# A nanobody against 3-hydroxylacyl-ACP dehydratase

The starting design is a nanobody modelled against the 3-hydroxylacyl-ACP dehydratase of Rhodoferax.

Target: MTIDRAWIQRHIPHQGTMCLLEVVKQWDDTSIQCLAHNHVALDNPLRNTHGLPISAGIEYAAQAMAVHGALLAPVDQLPEVGYLTSVRNVQWWTPRLDNVGAEITIQATRISGNEVSLLYEFSVLCHERLLLRGRAGVMVKPPASPQNLLAPLA

Starting binder: QVQLQESGGGLVQAGGSLRLSCAVSGSSVSSSLMGWYRQAPGKQREFVASIFGLLSPIYRDSVKGRFTISRDNAKNTVYLQMNSLKPEDTAVYYCNAIDFGGEEGGTEQDYWGQGTQVTVSS

Modelled complex:
Amino acid sequence: MTIDRAWIQRHIPHQGTMCLLEVVKQWDDTSIQCLAHNHVALDNPLRNTHGLPISAGIEYAAQAMAVHGALLAPVDQLPEVGYLTSVRNVQWWTPRLDNVGAEITIQATRISGNEVSLLYEFSVLCHERLLLRGRAGVMVKPPASPQNLLAPLA
Amino acid sequence: QVQLQESGGGLVQAGGSLRLSCAVSGSSVSSSLMGWYRQAPGKQREFVASIFGLLSPIYRDSVKGRFTISRDNAKNTVYLQMNSLKPEDTAVYYCNAIDFGGEEGGTEQDYWGQGTQVTVSS
């Protein structure tokens, strides 16, 4: 099943040019692969006077992880999308994304975690050329709970 | 060389407000993962807030709704607006940057400021 940009914009908070992903190419319980073409666009909101810096690739990855969380969520449950709490083991092979080719692929794979904290590996590629990789920590909010009525008992 | 300089700390009564600033040189706040951490005496340093790119800011649960992290790209500065301060917010507050500097073939670099003291009296 193809998950398009309209679906993505309904399920993550990023709208218009701030929604970086164009389509989910494939996904499963632990991984997601997305495509994007706007890294060459002059109206990309992460662009600076020198082009689109490689650090923007982390934003693409974060949105892919958010989309993955939305795809795994139960129907009619809109979790607050997981929060990017750390980025480590980041390596890149180019300083810019805007000159690498017409299409980039964003890959994210969940490698560990529990109900509150998840760890993903991510990568950004152009065709088979690896541009950026890293690991990201994501904090996942549990569903809403009425437990605030019990807080004063201690 | 990347340098982070915090300011805006001080003594304030409970319920009051402070605004911390972190001026950054040698790197861009717009392309870095910027964060605030705090450390009270005898405790481990703990996460307070972070901001990166277009993502929604992240807050420690105990400060959510009271603290706001923000960024001014033109001044290359990150702020922490702290409202409704409580005595338990007393700590040294540190600015942190994870820099993804743009040289071909690089890895992330982690930078810390020297800290600014915040003291909330009851």

The binder's CDR2 loop lies against the target's helical Ile58, Glu59 and Ala62 and the strand from Tyr83 to Thr85. CDR3 follows the target from Val87 to Pro95, hydrogen-bonding to its backbone. Numbering is sequential along each chain, not by an antibody scheme.

All structures and binding effects here are computed, not measured. Each trial modifies the running best, initially the starting design, and is compared with it.

## Across CDR2 and CDR3

Problem 1. Is it true that D110E would leave binding unaffected?

Solution. Yes, predicted binding is essentially unaffected. The binder's Asp110 forms a salt bridge with target Arg88, while the longer glutamate finds no steady partner. Two hydrogen bonds from CDR3 to target Trp92 also disappear, apparently at little cost.

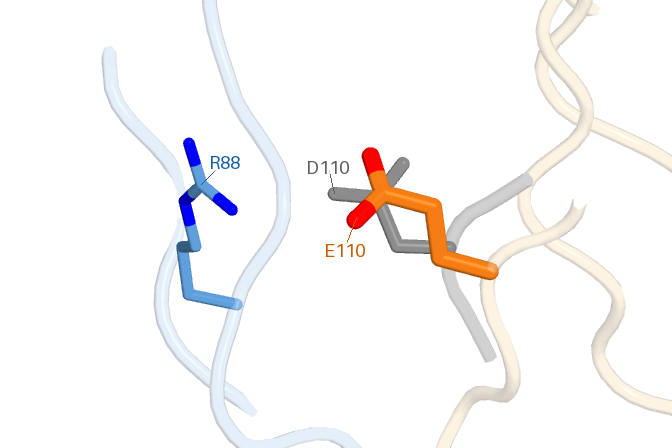
D110E beside target Arg88, with the old side chain gray, the new one orange and target residues blue. Throughout, dashed lines are the polar contacts of just the one model drawn; the text goes by what most predictions agree on, which may be fewer bonds.

Problem 2. Should S50G+F52Y+F100M be considered a gain-of-binding variant?

Solution. No, it is predicted to lose much binding. Beforehand, binder Ser50 grazes target Leu84, Phe52 rests on target Ile58, and Phe100 nestles among target Ser55, Ile58, Val87, Val90 and Trp92. The variant cannot be placed reliably, and this trial cannot single out a cause.

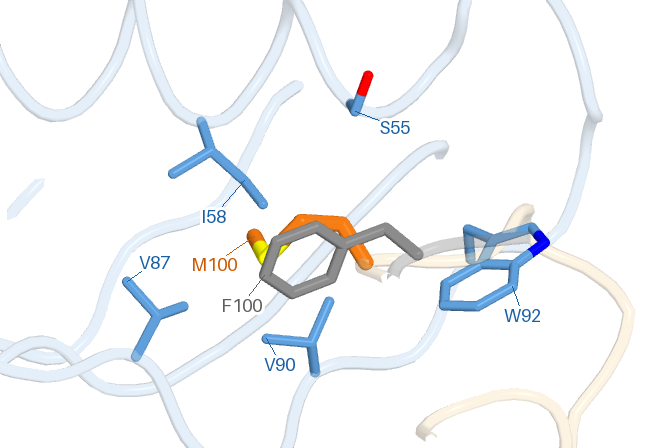
F100M overlaid on the earlier pose, with target Ile58, Val87, Val90 and Trp92.

Problem 3. Is L54Y bad news for binding?

Solution. Yes, the prediction is bad news. Binder Leu54 packs against target Met18, Pro45, Leu46 and Glu59. Tyrosine adds a hydrogen bond to the Pro45 backbone but loses the packing on Pro45 and Glu59 and a backbone hydrogen bond to target His14. The ring may be too bulky here.

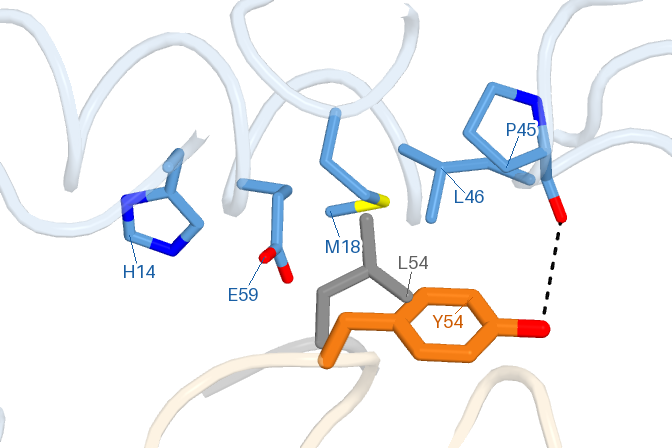
L54Y among target His14, Met18, Pro45, Leu46 and Glu59.

Problem 4. Would F52R+G102N+E104D be a step backward?

Solution. Yes, modelled binding worsens sharply, and no dependable pose emerges. Binder Phe52 had covered target Ile58, Gly102 had brushed target Trp92 and Pro95, and Glu104 had leaned on target Trp93 and Pro95. A charge beside greasy Ile58 could be costly, but the changes are not separated.

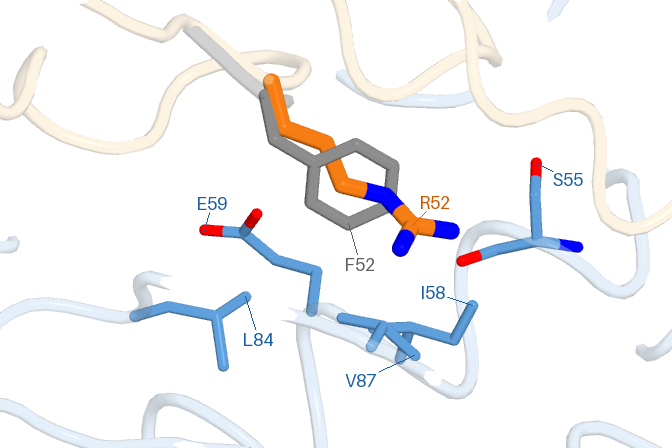
F52R overlaid on the earlier pose, with target Ile58, Glu59 and Leu84.

Problem 5. Would D110T likely compromise the binder's hold?

Solution. Unlikely; the predicted hold stays about the same. Threonine gives up the salt bridge to target Arg88, and binder Glu108 stops packing on that arginine. Two replacements now suggest the bridge is dispensable.

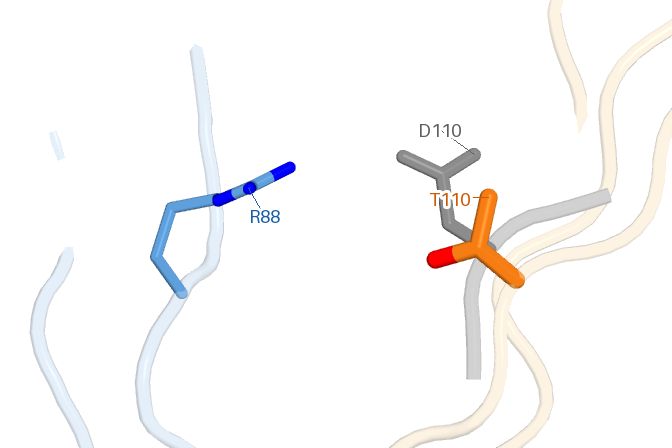
D110T beside target Arg88.

Problem 6. Is it true that I58L+G105S+E108W would leave binding unaffected?

Solution. No, computed binding drops steeply, leaving the pose uncertain. Originally, binder Ile58 lies on target Tyr83, Leu84 and Thr85, while Gly105 and Glu108 pair backbone to backbone with target Trp92 and Val90. Larger side chains might disrupt that pairing, though no single change can be blamed.

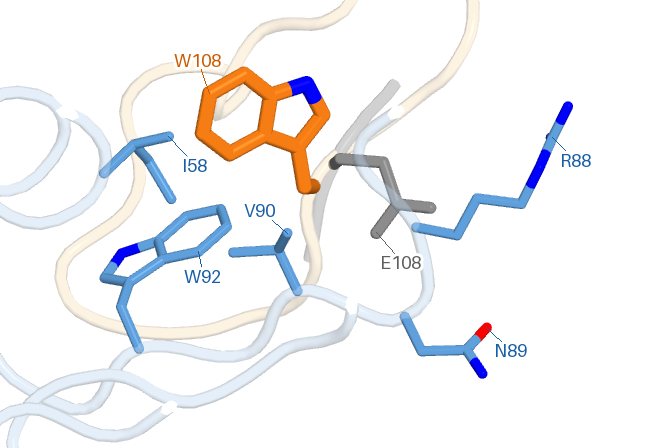
E108W near target Arg88, Asn89, Val90 and Trp92.

## Around the target's helix and strands

Problem 7. Should S56L be considered a gain-of-binding variant?

Solution. Yes, it gains predicted binding. Binder Ser56 has no lasting contact, whereas leucine reaches target Tyr83, probably shielding part of its ring from water. S56L joins the running best.

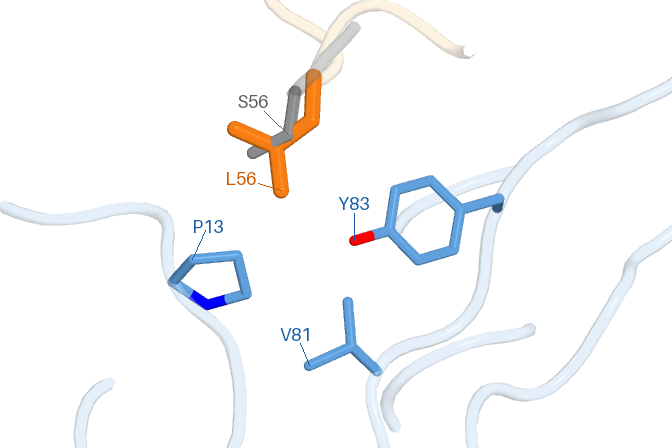
S56L near target Pro13, Val81 and Tyr83.

Problem 8. Is I98S bad news for binding?

Solution. Yes, computed binding weakens. Binder Ile98 only skims target Val87 and Arg88, and serine makes a hydrogen bond to Arg88. That bond may not repay the loss of a nonpolar side chain that could be supporting CDR3.

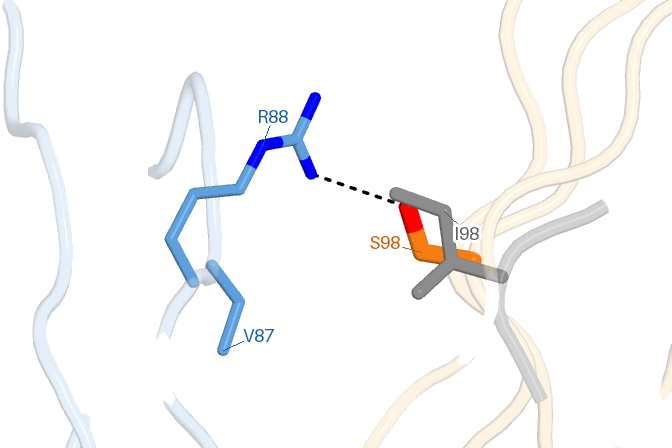
I98S beside target Val87 and Arg88.

Problem 9. Would G53Y be a step backward?

Solution. No, it is a predicted step forward. Binder Gly53 hardly reaches target Glu59. Tyrosine packs against target Leu46, Ser55, Ala56 and Glu59 and hydrogen-bonds to Ser55 and the Ala56 backbone, seemingly filling vacant space. Binder Ser31 also settles onto target Pro53. G53Y is carried forward.

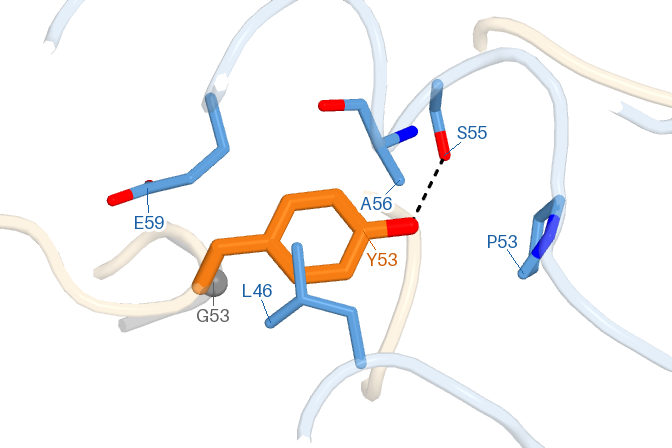
G53Y among target Leu46, Ser55, Ala56 and Glu59.

Problem 10. Would F100I likely compromise the binder's hold?

Solution. Yes, the modelled hold loosens. At binder position 100, isoleucine keeps target Ser55, Ile58 and Val90 but trades Val87 for Trp92. A flat ring probably fills this hydrophobic patch better than a branched chain.

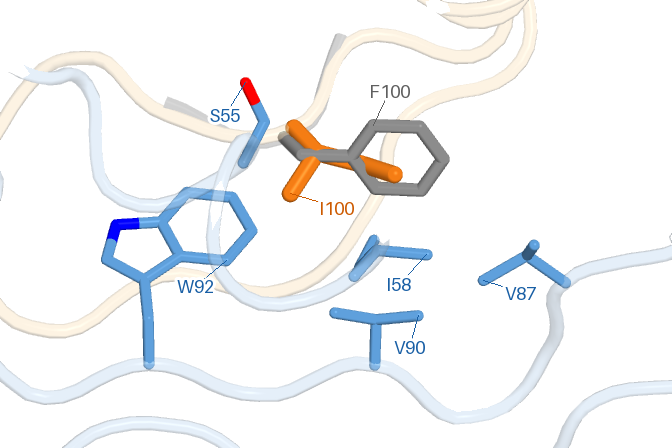
F100I among target Ser55, Ile58, Val87, Val90 and Trp92.

Problem 11. Is it true that I58A would leave binding unaffected?

Solution. No, predicted binding rises. Binder position 58 touches target Tyr83 either way. Elsewhere, binder Leu33 gains target Ser86 and Val87, and Phe47 gains target Thr85, while contacts with target His14, Pro53 and the Ala56 backbone lapse. The binder may resettle, but the contacts give no clear explanation. I58A is kept.

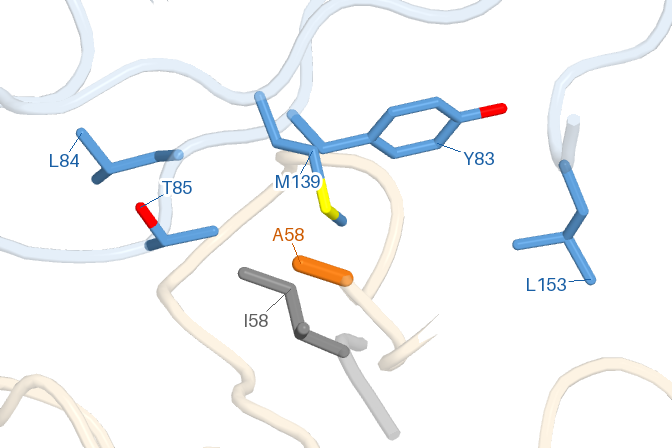
I58A beside target Tyr83, Leu84 and Thr85.

Problem 12. Should L54I+A58L+E103K be considered a gain-of-binding variant?

Solution. Yes, it gains binding in the model. On the binder, Ile54 adds packing on target His14, Leu58 reaches target Thr85 as well as Tyr83, and Lys103 loses the backbone hydrogen bond Glu103 made to target Trp92. Contacts with target Pro53 and the Ala56 backbone return, while those just gained by Leu33 and Phe47 go. Credit cannot be divided here, and all three changes enter the running best.

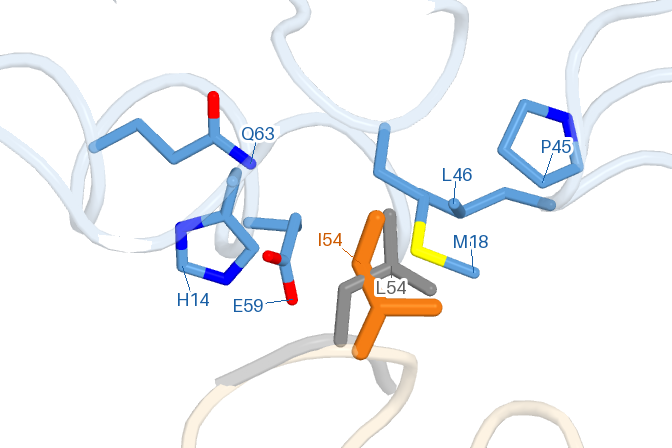
L54I among target His14, Met18, Leu46 and Glu59.

## The CDR2 loop and the base of CDR3

Problem 13. Is L56Y bad news for binding?

Solution. No, the prediction is neither good nor bad. Binder Leu56 now touches target Pro13 and Tyr83. Tyrosine keeps both and adds Val81, so leucine seems to provide enough cover already.

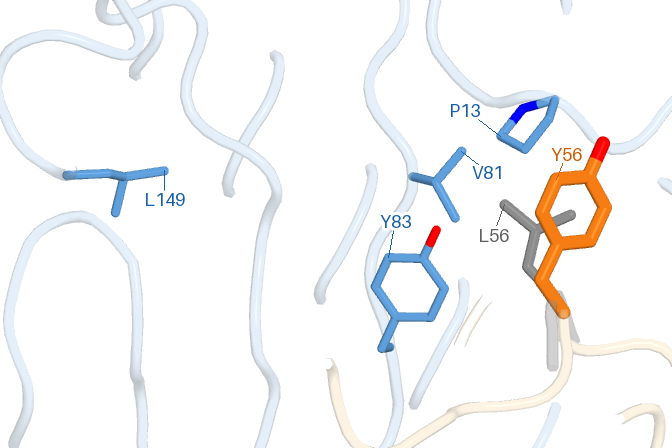
L56Y near target Pro13, Val81 and Tyr83.

Problem 14. Would L56G be a step backward?

Solution. Yes, predicted binding worsens greatly. Glycine abandons target Pro13 and Tyr83 and may loosen CDR2. Binder Leu55 loses its backbone hydrogen bond to target Glu59, and Glu108 its salt bridge to target Arg88. New CDR3 backbone bonds to target Val90 and Trp92 do not compensate.

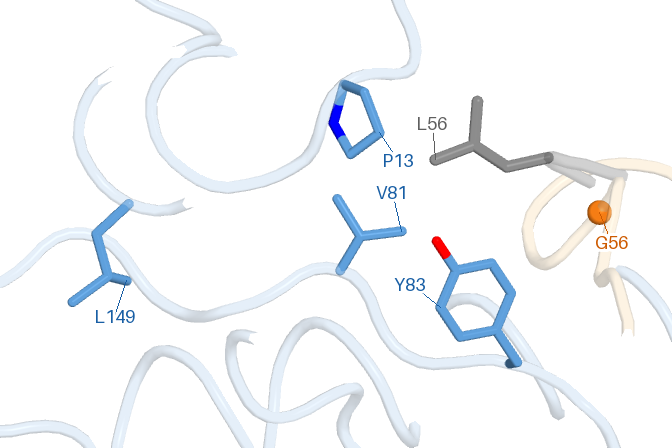
L56G near target Pro13, Val81 and Tyr83.

Problem 15. Would F52M likely compromise the binder's hold?

Solution. Yes, severely, according to the model. Methionine still meets target Ile58, but binder Ser31 leaves target Pro53, and Tyr53 loses its bond to the target's Ala56 backbone. The rigid phenylalanine ring may brace these neighbors.

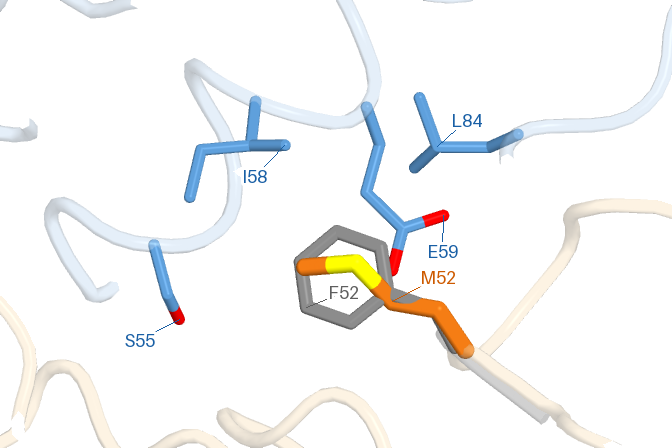
F52M near target Ser55, Ile58, Glu59 and Leu84.

Problem 16. Is it true that I54L would leave binding unaffected?

Solution. Yes, computed binding is essentially unaffected. Leucine stops packing on target His14 but keeps Met18, Leu46, Glu59 and both backbone hydrogen bonds. This reversal suggests that L54I contributed little in trial 12.

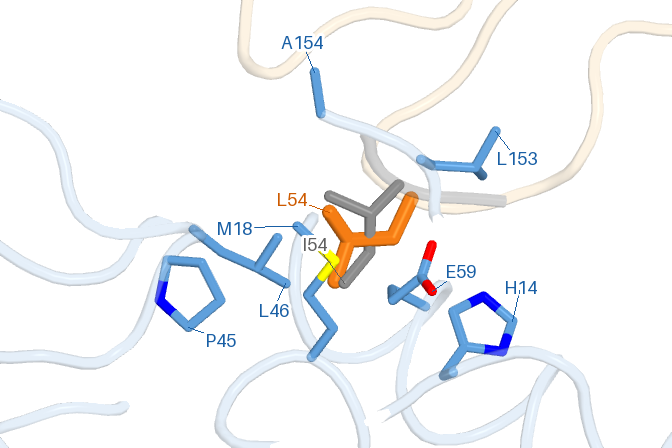
I54L among target His14, Met18, Leu46 and Glu59.

Problem 17. Should F100M be considered a gain-of-binding variant?

Solution. No, the predicted loss is large. Binder Phe100 spans target Ser55, Ile58, Val87, Val90 and Trp92, and with flexible methionine no convincing pose remains. The ring appears to anchor CDR3, so this change alone could account for trial 2.

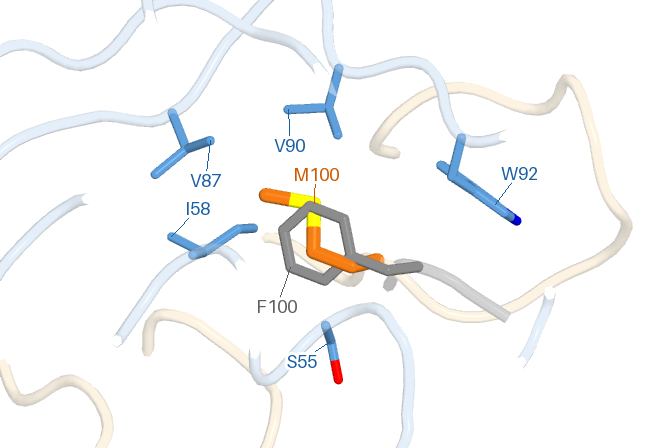
F100M among target Ser55, Ile58, Val87, Val90 and Trp92.

Problem 18. Is I98V bad news for binding?

Solution. No, it is neutral in the prediction. Valine loses the binder's faint contact with target Val87 and still grazes Arg88. Unlike serine, it stays branched and nonpolar, which may be all this position needs.

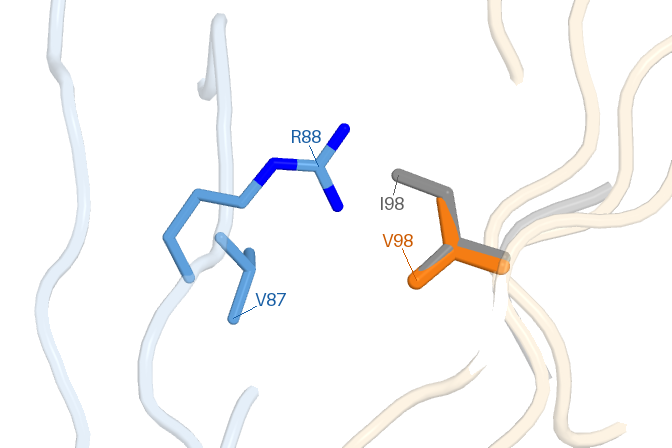
I98V beside target Val87 and Arg88.

## What this target wants from a binder

The overall best comes from trial 12 and carries G53Y+L54I+S56L+I58L+E103K. It is predicted to bind far better than the start, with a confidently modelled interface.

Final binder: QVQLQESGGGLVQAGGSLRLSCAVSGSSVSSSLMGWYRQAPGKQREFVASIFYILLPLYRDSVKGRFTISRDNAKNTVYLQMNSLKPEDTAVYYCNAIDFGGKEGGTEQDYWGQGTQVTVSS

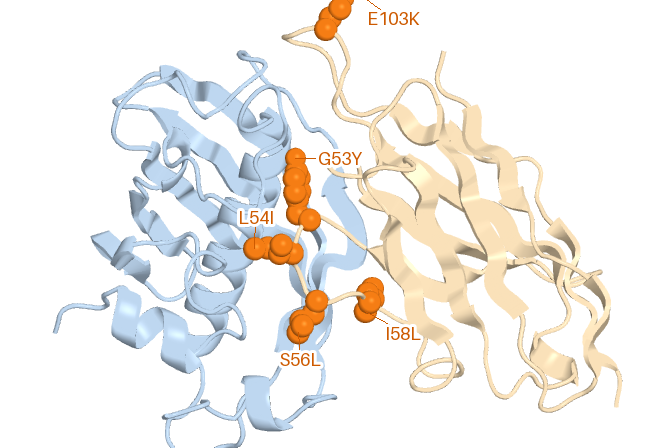
The final complex, with the target pale blue, the binder pale orange and side chains that differ from the start as orange spheres.

The predictions favor phenylalanine at binder positions 52 and 100, both against target Ile58, and tyrosine at 53, packing and hydrogen-bonding around target Ser55 and Ala56. They favor leucine or isoleucine at 54, beside target Met18 and Leu46, and leucine or tyrosine at 56, over target Pro13 and Tyr83.

Binder position 98 suits isoleucine or valine. Position 58 shows no simple size rule, and Asp110's salt bridge appears optional. CDR3 retains hydrogen bonds to the target backbone from Asn89 to Trp92, though their worth is never isolated.

The predictions argue against methionine at binder position 52, methionine or isoleucine at 100, tyrosine at 54, glycine at 56 and serine at 98. Overall, they favor well-fitted nonpolar and aromatic side chains over an extra hydrogen bond gained at the expense of packing.